Interviewer: What chemical problem does this site on prefoldin subunit 4 from Oomycota pose?

Designer: A binder has to cover a helical surface where hydrophobic side chains lie among amides and charges, along with a neighbouring loop. Burying the greasy parts is favourable, but polar groups that lose their water need new partners. The structures and binding effects here are model predictions, so experiments might show otherwise.

Interviewer: The target sequence is: MLAQQQEVEADVRKEDQLRINEFGRNNASLHEIREQKKALKDKLDTLDDANTDLMMGEGDNVQLFIGESFVEASEDFAQEYLEKRVEEANAELKKLQAEESKLEARQAALKKVLYGRFGQSINLEDS

The starting design, a minibinder of 64 residues, is: GRIYAENREEALRIAEEKAKEKGMKIFRIYFDPEPFSDDYTLVYVWLKNPKTGNFYIVMIHLRK

Co-folded model of the target and the binder:
């Protein structure tokens, strides 16, 4: 059986720690992005429910929550309002997806460098 | 999920618990000097398997 080499603290370089620091901060940013995406998906579900309620209303005026107030509006206005809010939420979701993909690519690049340095002898916790 | 600590003493306690759980030894605990969020900073715990030399990195969210 081959004896393991004696541990030497100098095997871990400042650059290794700095890359792990960036990886850790990017994981935290990804967590925040994913939570924001979940909130937007929940908002879209709420908008879908509101759209369904509008269709069941048989042409009556409806109450819309705009800003911090309810506003009475025609069915036509409400439909356009809800459609606009859905478009805005989807646009923001798409923006967050692009940011998420960029960070995931950076995380993959950092892992590649660290695994090149340590081989299979390092394990990083993901978020 | 994420690991949280309210202070440095708790972070060190968690580091020791993780080391025992994995059968590894604490090699380094590094406190990230850069601010990350309003409420937390990151602590990186390097665990080393004494038989293989493999590293396992535990990340702890430490309350400021």
């Amino acid at each position: 059986m081959l004896a393991q080499q004696q541990e030497v603290e100098a095997d871990v370089r400042k650059e290794d720690q700095l890359r792990i620091n960036e990886f850790g901060r990017n994981n935290a940013s990804l967590h925040e992005i994913r939570e924001q995406k979940k909130a937007l998906k929940d908002k879209l579900d709420t908008l879908d429910d509101a759209n369904t309620d509008l269709m069941m209303g048989e042409g009556d005026n409806v109450q819309l929550f705009i800003g911090e107030s309810f506003v009475e509006a025609s069915e036509d206005f409400a439909q356009e309002y809800l459609e606009k809010r859905v478009e805005e939420a989807n646009a923001e979701l798409k923006k967050l997806q692009a940011e998420e993909s960029k960070l995931e690519a950076r995380q993959a690049a950092l892992k590649k460098v660290l695994y090149g340095r340590f081989g299979q002898s390092i394990n990083l916790e993901d978020s | 999920g994420r690991i949280y600590a309210e202070n440095r003493e708790e972070a060190l306690r968690i580091a020791e618990e993780k080391a025992k759980e994995k059968g590894m030894k604490i090699f380094r605990i590094y406190f990230d000097p850069e601010p990350f969020s309003d409420d937390y900073t990151l602590v990186y715990v390097w665990l080393k398997n004494p038989k293989t030399g493999n590293f396992y990195i535990v990340m702890i969210h430490l309350r400021k």

What does Y56→W do, on the binder's fourth strand?

Designer: Computed binding stays about the same. Like tyrosine, tryptophan rests against target N123 and hydrogen bonds to E125. Binder K48 gains a salt bridge to target E9 without evident benefit, and Y56 stays.

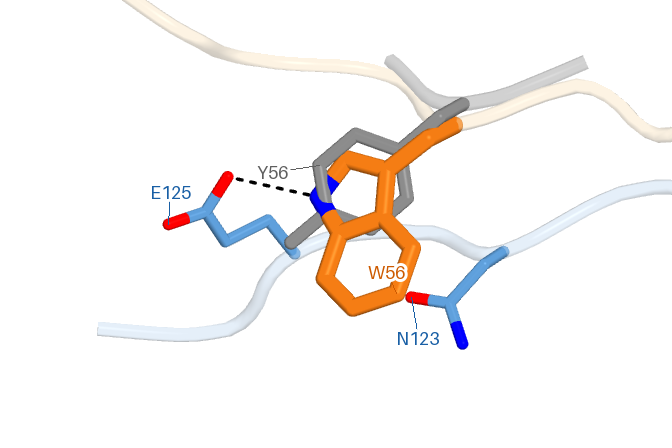
Y56→W beside target N123 and E125, with the old side chain gray, the new one orange and target residues blue. Only one of the repeated predictions is pictured each time, with dashes for its possible hydrogen bonds; some don't hold up in repeat predictions, and the text doesn't count them.

Interviewer: What about K51→H in a loop, with F55→A and Y56→T on strand 4?

Designer: The predicted effect is negative, and the variant has no reliable placement on the target. Binder F55 normally touches target V12, F118 and I122, while K51 has no steady partner. Losing the neighbouring rings is a plausible cause, but no replacement is isolated.

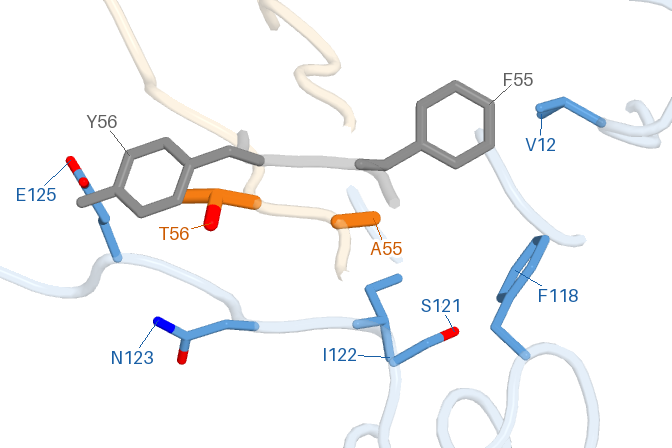
F55→A and Y56→T with target V12, F118, I122, N123 and E125.

Interviewer: And the loop replacements D32→Y and P50→Q?

Designer: Predicted affinity decreases sharply, with no trustworthy bound structure. Binder D32 lies against target N21 and forms a salt bridge with R25, whereas P50 makes no lasting contact. Tyrosine cannot supply that charge, though losing proline might also alter its loop. The starting design stands.

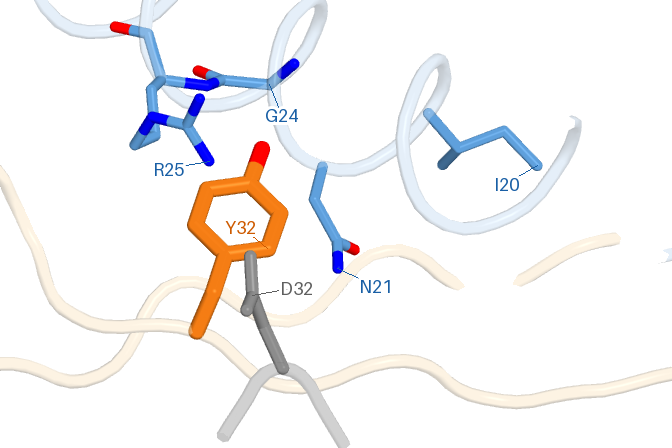
D32→Y near target I20, N21, G24 and R25.

Interviewer: How does F27→W on strand 2 fare?

Designer: It is predicted to bind more tightly and becomes the best design so far. Phenylalanine touches target E7 and V12, and tryptophan only V12. Binder R28 trades target V12 for a hydrogen bond to Q17, while binder W46 and F55 lose target F118. The new bond may help, but the contacts don't clearly explain the gain.

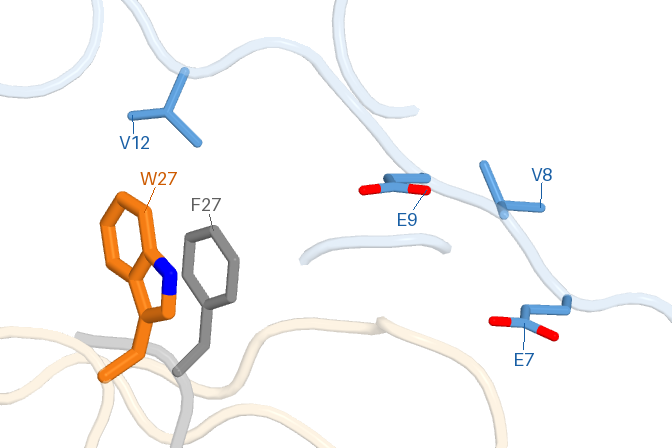
F27→W with target E7, V8, E9 and V12.

Interviewer: With W27 in place, what about R28→L on strand 2 and T52→R in a loop?

Designer: Computed binding goes down steeply, and the binder's placement is uncertain. Leucine cannot make arginine's hydrogen bond to target Q17. Binder T52 only grazes target E7 and V8, but a long cation there could share the blame.

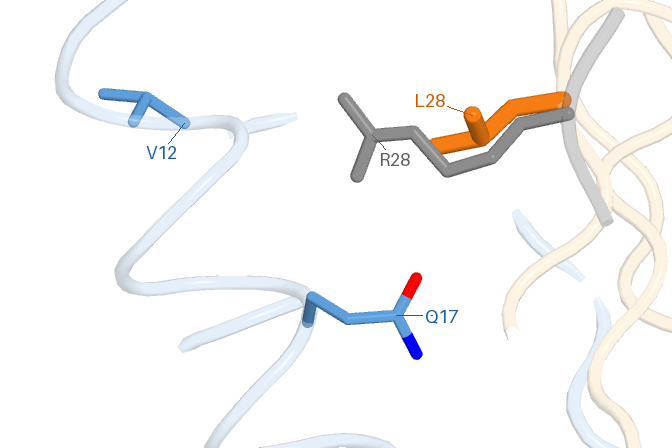
R28→L beside target V12 and Q17.

Interviewer: And R28→Q alone?

Designer: That is predicted to be harmful. Glutamine still hydrogen bonds to target Q17, so the contacts don't account for it. Arginine's charge or reach may matter, and R28 stays.

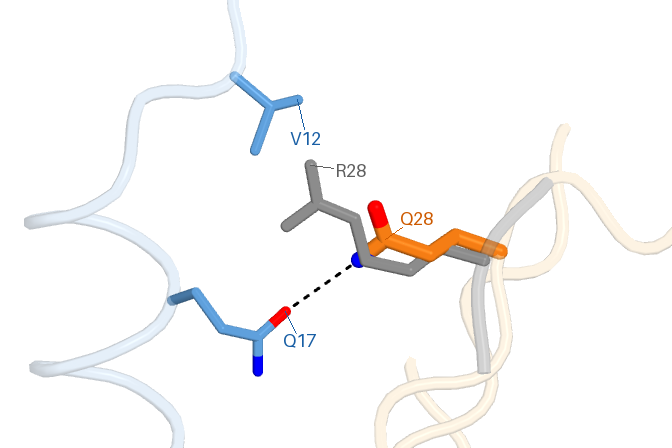
R28→Q beside target V12 and Q17.

Interviewer: What comes of H61→Y on strand 4?

Designer: Predicted affinity is essentially unchanged. Histidine brushes target A28 and tyrosine settles against it, but covering that methyl group apparently adds little. H61 is retained.

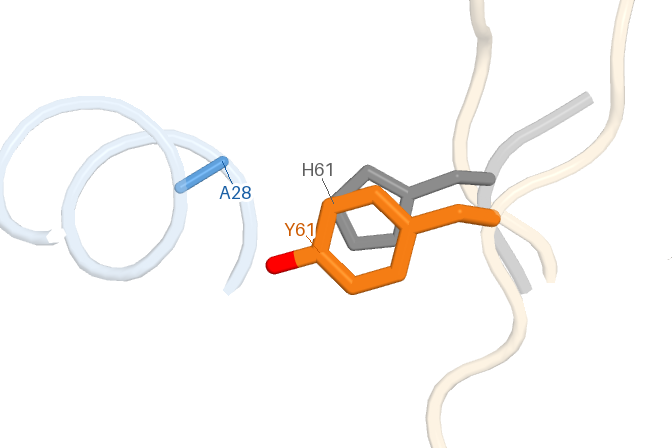
H61→Y next to target A28.

Interviewer: What about Y44→V on strand 3 with M59→N on strand 4?

Designer: Computed binding goes up, and both enter the best design so far. Tyrosine contacts target I20 and N21 and hydrogen bonds to the N21 backbone, while valine simply rests against N21. Methionine covers target F23 and G24, whereas asparagine only skims G24 and E125. These thinner contacts don't explain the gain. Valine's preference for strands may help, but neither replacement can be credited alone.

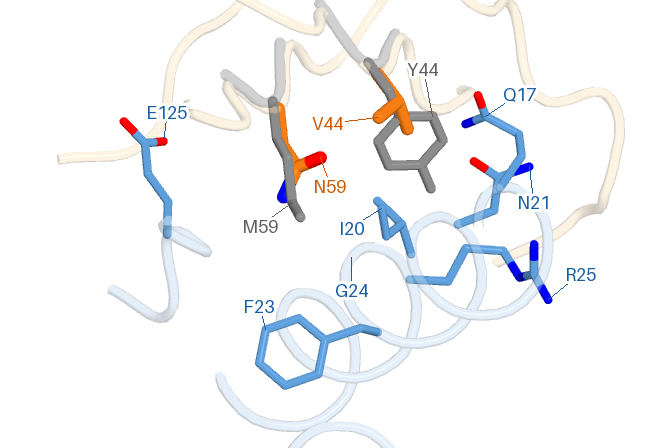
Y44→V and M59→N with target I20, N21, F23, G24 and E125.

Interviewer: And Y30→Q, W46→S and V58→Y, on strands 2, 3 and 4?

Designer: This variant is predicted to bind far more weakly. Binder W46 spans target V12, Q17 and I20 and hydrogen bonds to Q17, and serine keeps none of that. Binder Q30 hydrogen bonds to target Q17 but gives up tyrosine's contact with N21, and binder Y58 leans on target E125. Elsewhere, a salt bridge to target E9 disappears and one to E35 forms. I suspect the missing indole most.

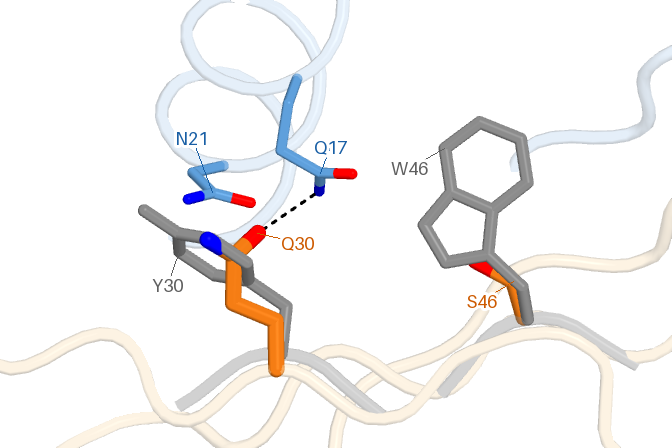
W46→S and Y30→Q near target Q17 and N21, with the old binder laid onto the new pose.

Interviewer: What does W46→Q do by itself?

Designer: The predicted effect is strongly negative. Glutamine preserves the hydrogen bond to target Q17 but loses the ring's packing against V12, Q17 and I20. New contacts from binder F55 and H61 don't compensate. Tryptophan's broad surface seems to be what counts, and it stays.

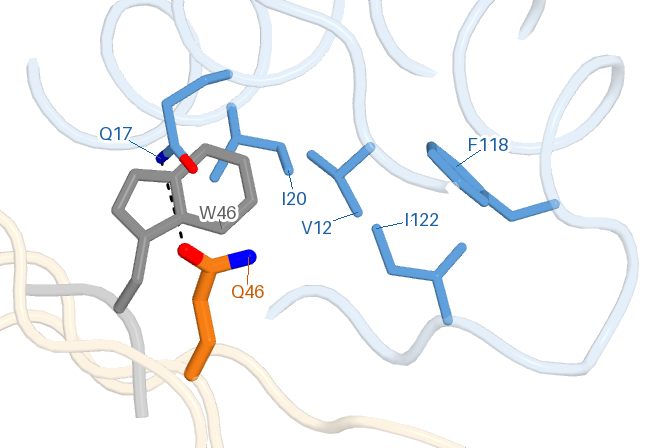
W46→Q among target V12, Q17, I20, F118 and I122.

Interviewer: How about V44→D on strand 3 with K51→E in a loop?

Designer: Predicted affinity decreases greatly. Aspartate exchanges valine's contact with target N21 for a hydrogen bond to Q17, and glutamate loses lysine's faint touch on target E7. Partly burying a carboxylate may be costly, as may putting an acid near E7. Neither is kept.

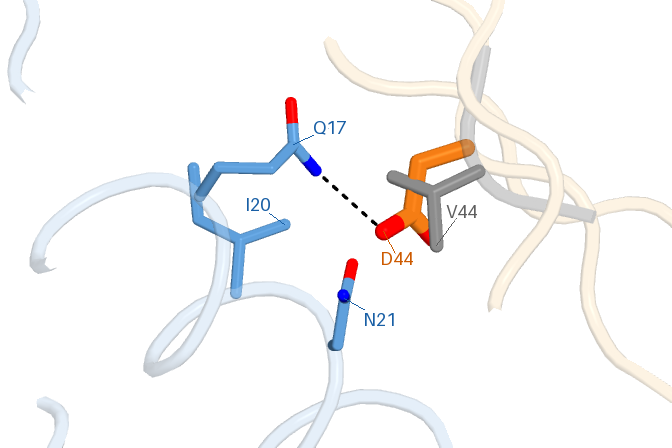
V44→D with target Q17, I20 and N21.

Interviewer: And V58→I on strand 4?

Designer: It is predicted to be harmless but no help, so valine remains. Either side chain scarcely reaches target E125, and a new contact between binder F55 and target V8 makes no evident difference.

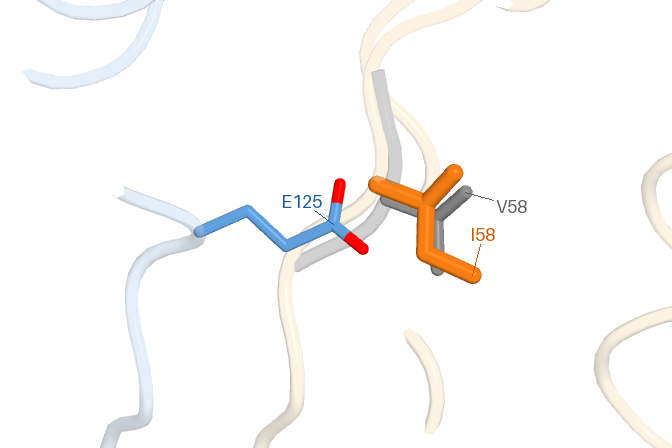
V58→I next to target E125.

Interviewer: What happens with F36→I in a loop, plus N54→M and I57→R on strand 4?

Designer: Computed binding goes down a long way, leaving no dependable complex. Beforehand, binder F36 lies on target R25 and A28, and binder N54 on target S121. Binder I57 nestles among target I20, I122 and L124 while its backbone pairs with N123. A charge in that hydrophobic cluster is the likeliest problem, though the other replacements may contribute.

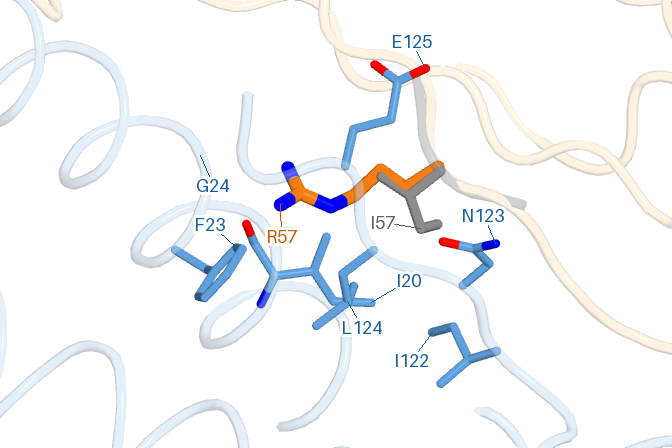
I57→R near target I20, I122, N123 and L124, with the variant laid onto the earlier design's pose.

Interviewer: And Y30→V, L42→N and N59→F, on strands 2, 3 and 4?

Designer: Together they are predicted to be helpful, giving a new best design so far. Phenylalanine covers target I20, F23 and G24, where asparagine hardly reaches. Binder N42 replaces leucine's contacts at target G24 and R25 with a hydrogen bond to the G24 backbone. Binder V30 keeps target Q17 but loses N21. Among other shifts, binder W46 gains target I122 and binder Y56 hydrogen bonds to target D126. Glycine leaves the helix backbone accessible, which may suit both ring and amide, but their shares can't be separated.

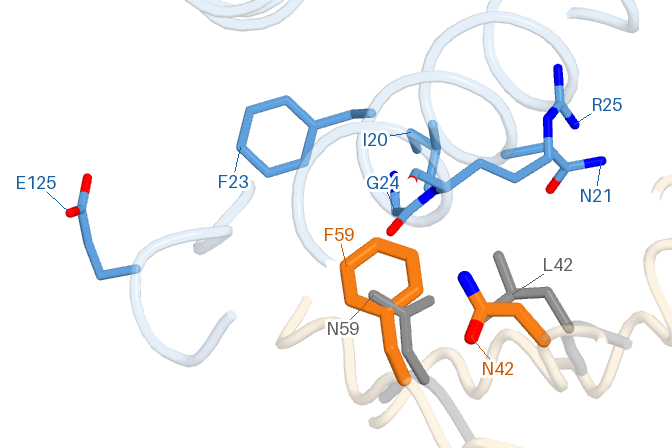
N59→F and L42→N with target I20, F23, G24 and R25.

Interviewer: From there, what about D32→H in a loop and Y56→F on strand 4?

Designer: The pair is predicted to bind more weakly and is dropped. Histidine still touches target N21 but loses the R25 salt bridge. Phenylalanine still touches target N123 but loses D126, hydrogen bond included. Binder N42 also moves its bond from target G24 to N21. Any of these could contribute.

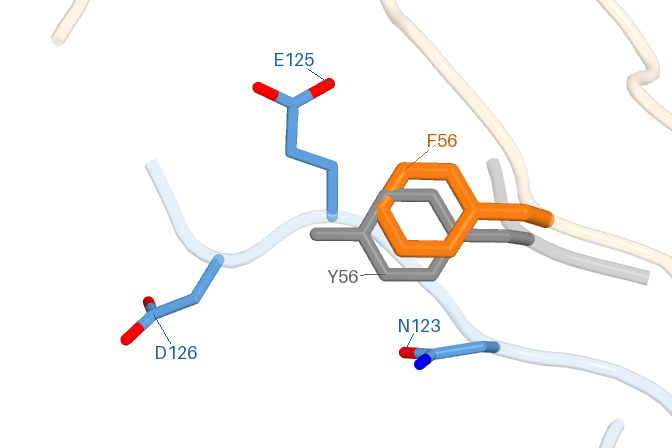
Y56→F beside target N123, E125 and D126.

Interviewer: How do F36→H in a loop and F59→Y on strand 4 fare?

Designer: The predicted effect is neutral, so neither is adopted. Histidine keeps the contacts with target R25 and A28, and tyrosine those with I20, F23 and G24. Its added hydrogen bond to the I20 backbone perhaps only repays the cost of stripping water from the hydroxyl.

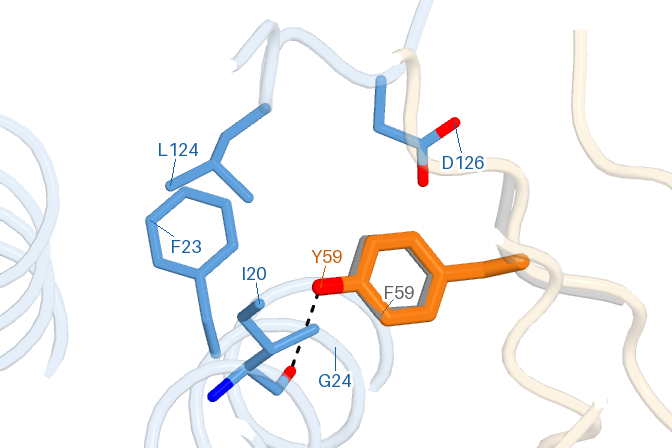
F59→Y with target I20, F23, G24, L124 and D126.

Interviewer: And F36→H on its own?

Designer: Computed binding again holds level. Either ring lies against target R25 and A28, suggesting that a flat side chain suffices. F36 stays.

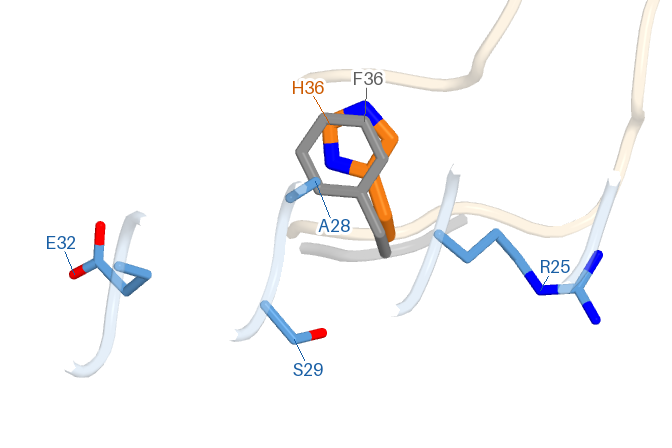
F36→H near target R25, A28, S29 and E32.

Interviewer: What about P35→W in a loop, with N42→H and V44→D on strand 3?

Designer: That is predicted to be very harmful. Tryptophan loses proline's slight touch on target R25. Histidine contacts R25 and bonds to its backbone in place of G24's. Aspartate meets target I20 and hydrogen bonds to Q17, both of which valine only brushes, and binder Y56 loses target D126. Both variants with D44 fare badly, which hints at a cost for burying charge, though neither isolates it.

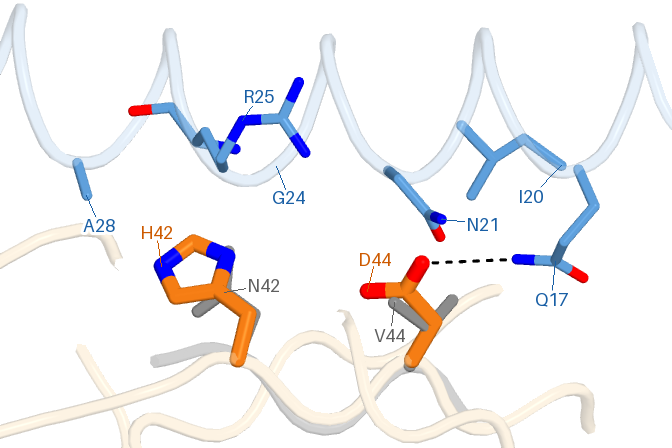
N42→H and V44→D with target Q17, I20, G24 and R25.

Interviewer: And the loop replacement T52→L?

Designer: Predicted affinity hardly moves. Neither side chain has a steady partner on the target, which probably explains it, and T52 remains.

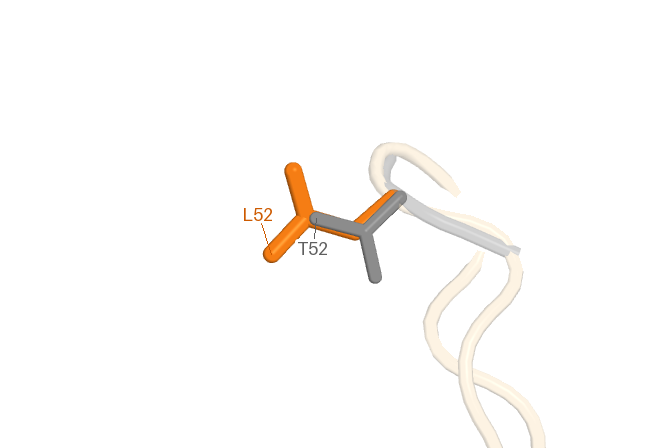
T52→L, with no target residue close enough to be drawn.

Interviewer: Which design comes out best overall?

Designer: The one carrying F27→W, Y30→V, L42→N, Y44→V and M59→F, the last by way of asparagine. It is predicted to bind far more tightly than the start, with a confidently modelled interface.

Its sequence is: GRIYAENREEALRIAEEKAKEKGMKIWRIVFDPEPFSDDYTNVVVWLKNPKTGNFYIVFIHLRK

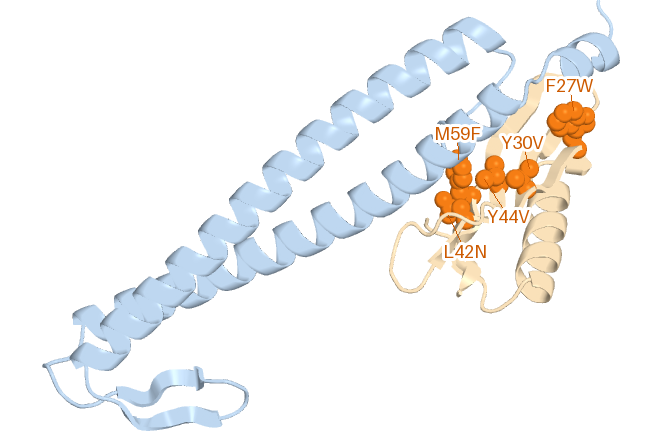
The whole final complex, with the target pale blue, the binder pale orange and side chains that differ from the start as orange spheres.

Interviewer: So what does this target want from a binder?

Designer: The predictions favor a strand that pairs with the target's loop, through backbone hydrogen bonds from binder F55 to target S121 and N123 and from binder I57 to target N123. Beside it they favor a hydrophobic centre: tryptophan at binder position 46 over target V12, Q17, I20 and I122, nonpolar side chains at binder 55 and 57, and phenylalanine or tyrosine at 59 over target I20, F23 and G24.

Around that centre, they favor binder W27 by target V12, arginine at 28 for target Q17, an acid at 32 and a ring at 36 for target R25, and a ring at 56 that can donate a hydrogen bond. Valines at binder 30 and 44 and asparagine at 42 are supported only in combination, and the replacements tried singly at 52, 58 and 61 change little.

The clearest things to avoid are trading binder W46 or R28 for glutamine, even though the hydrogen bond survives. Less certainly, since the evidence comes from combined replacements, the predictions argue against charges at binder 44 or 57, stripping the rings from 55 and 56, and giving up the acid at 32.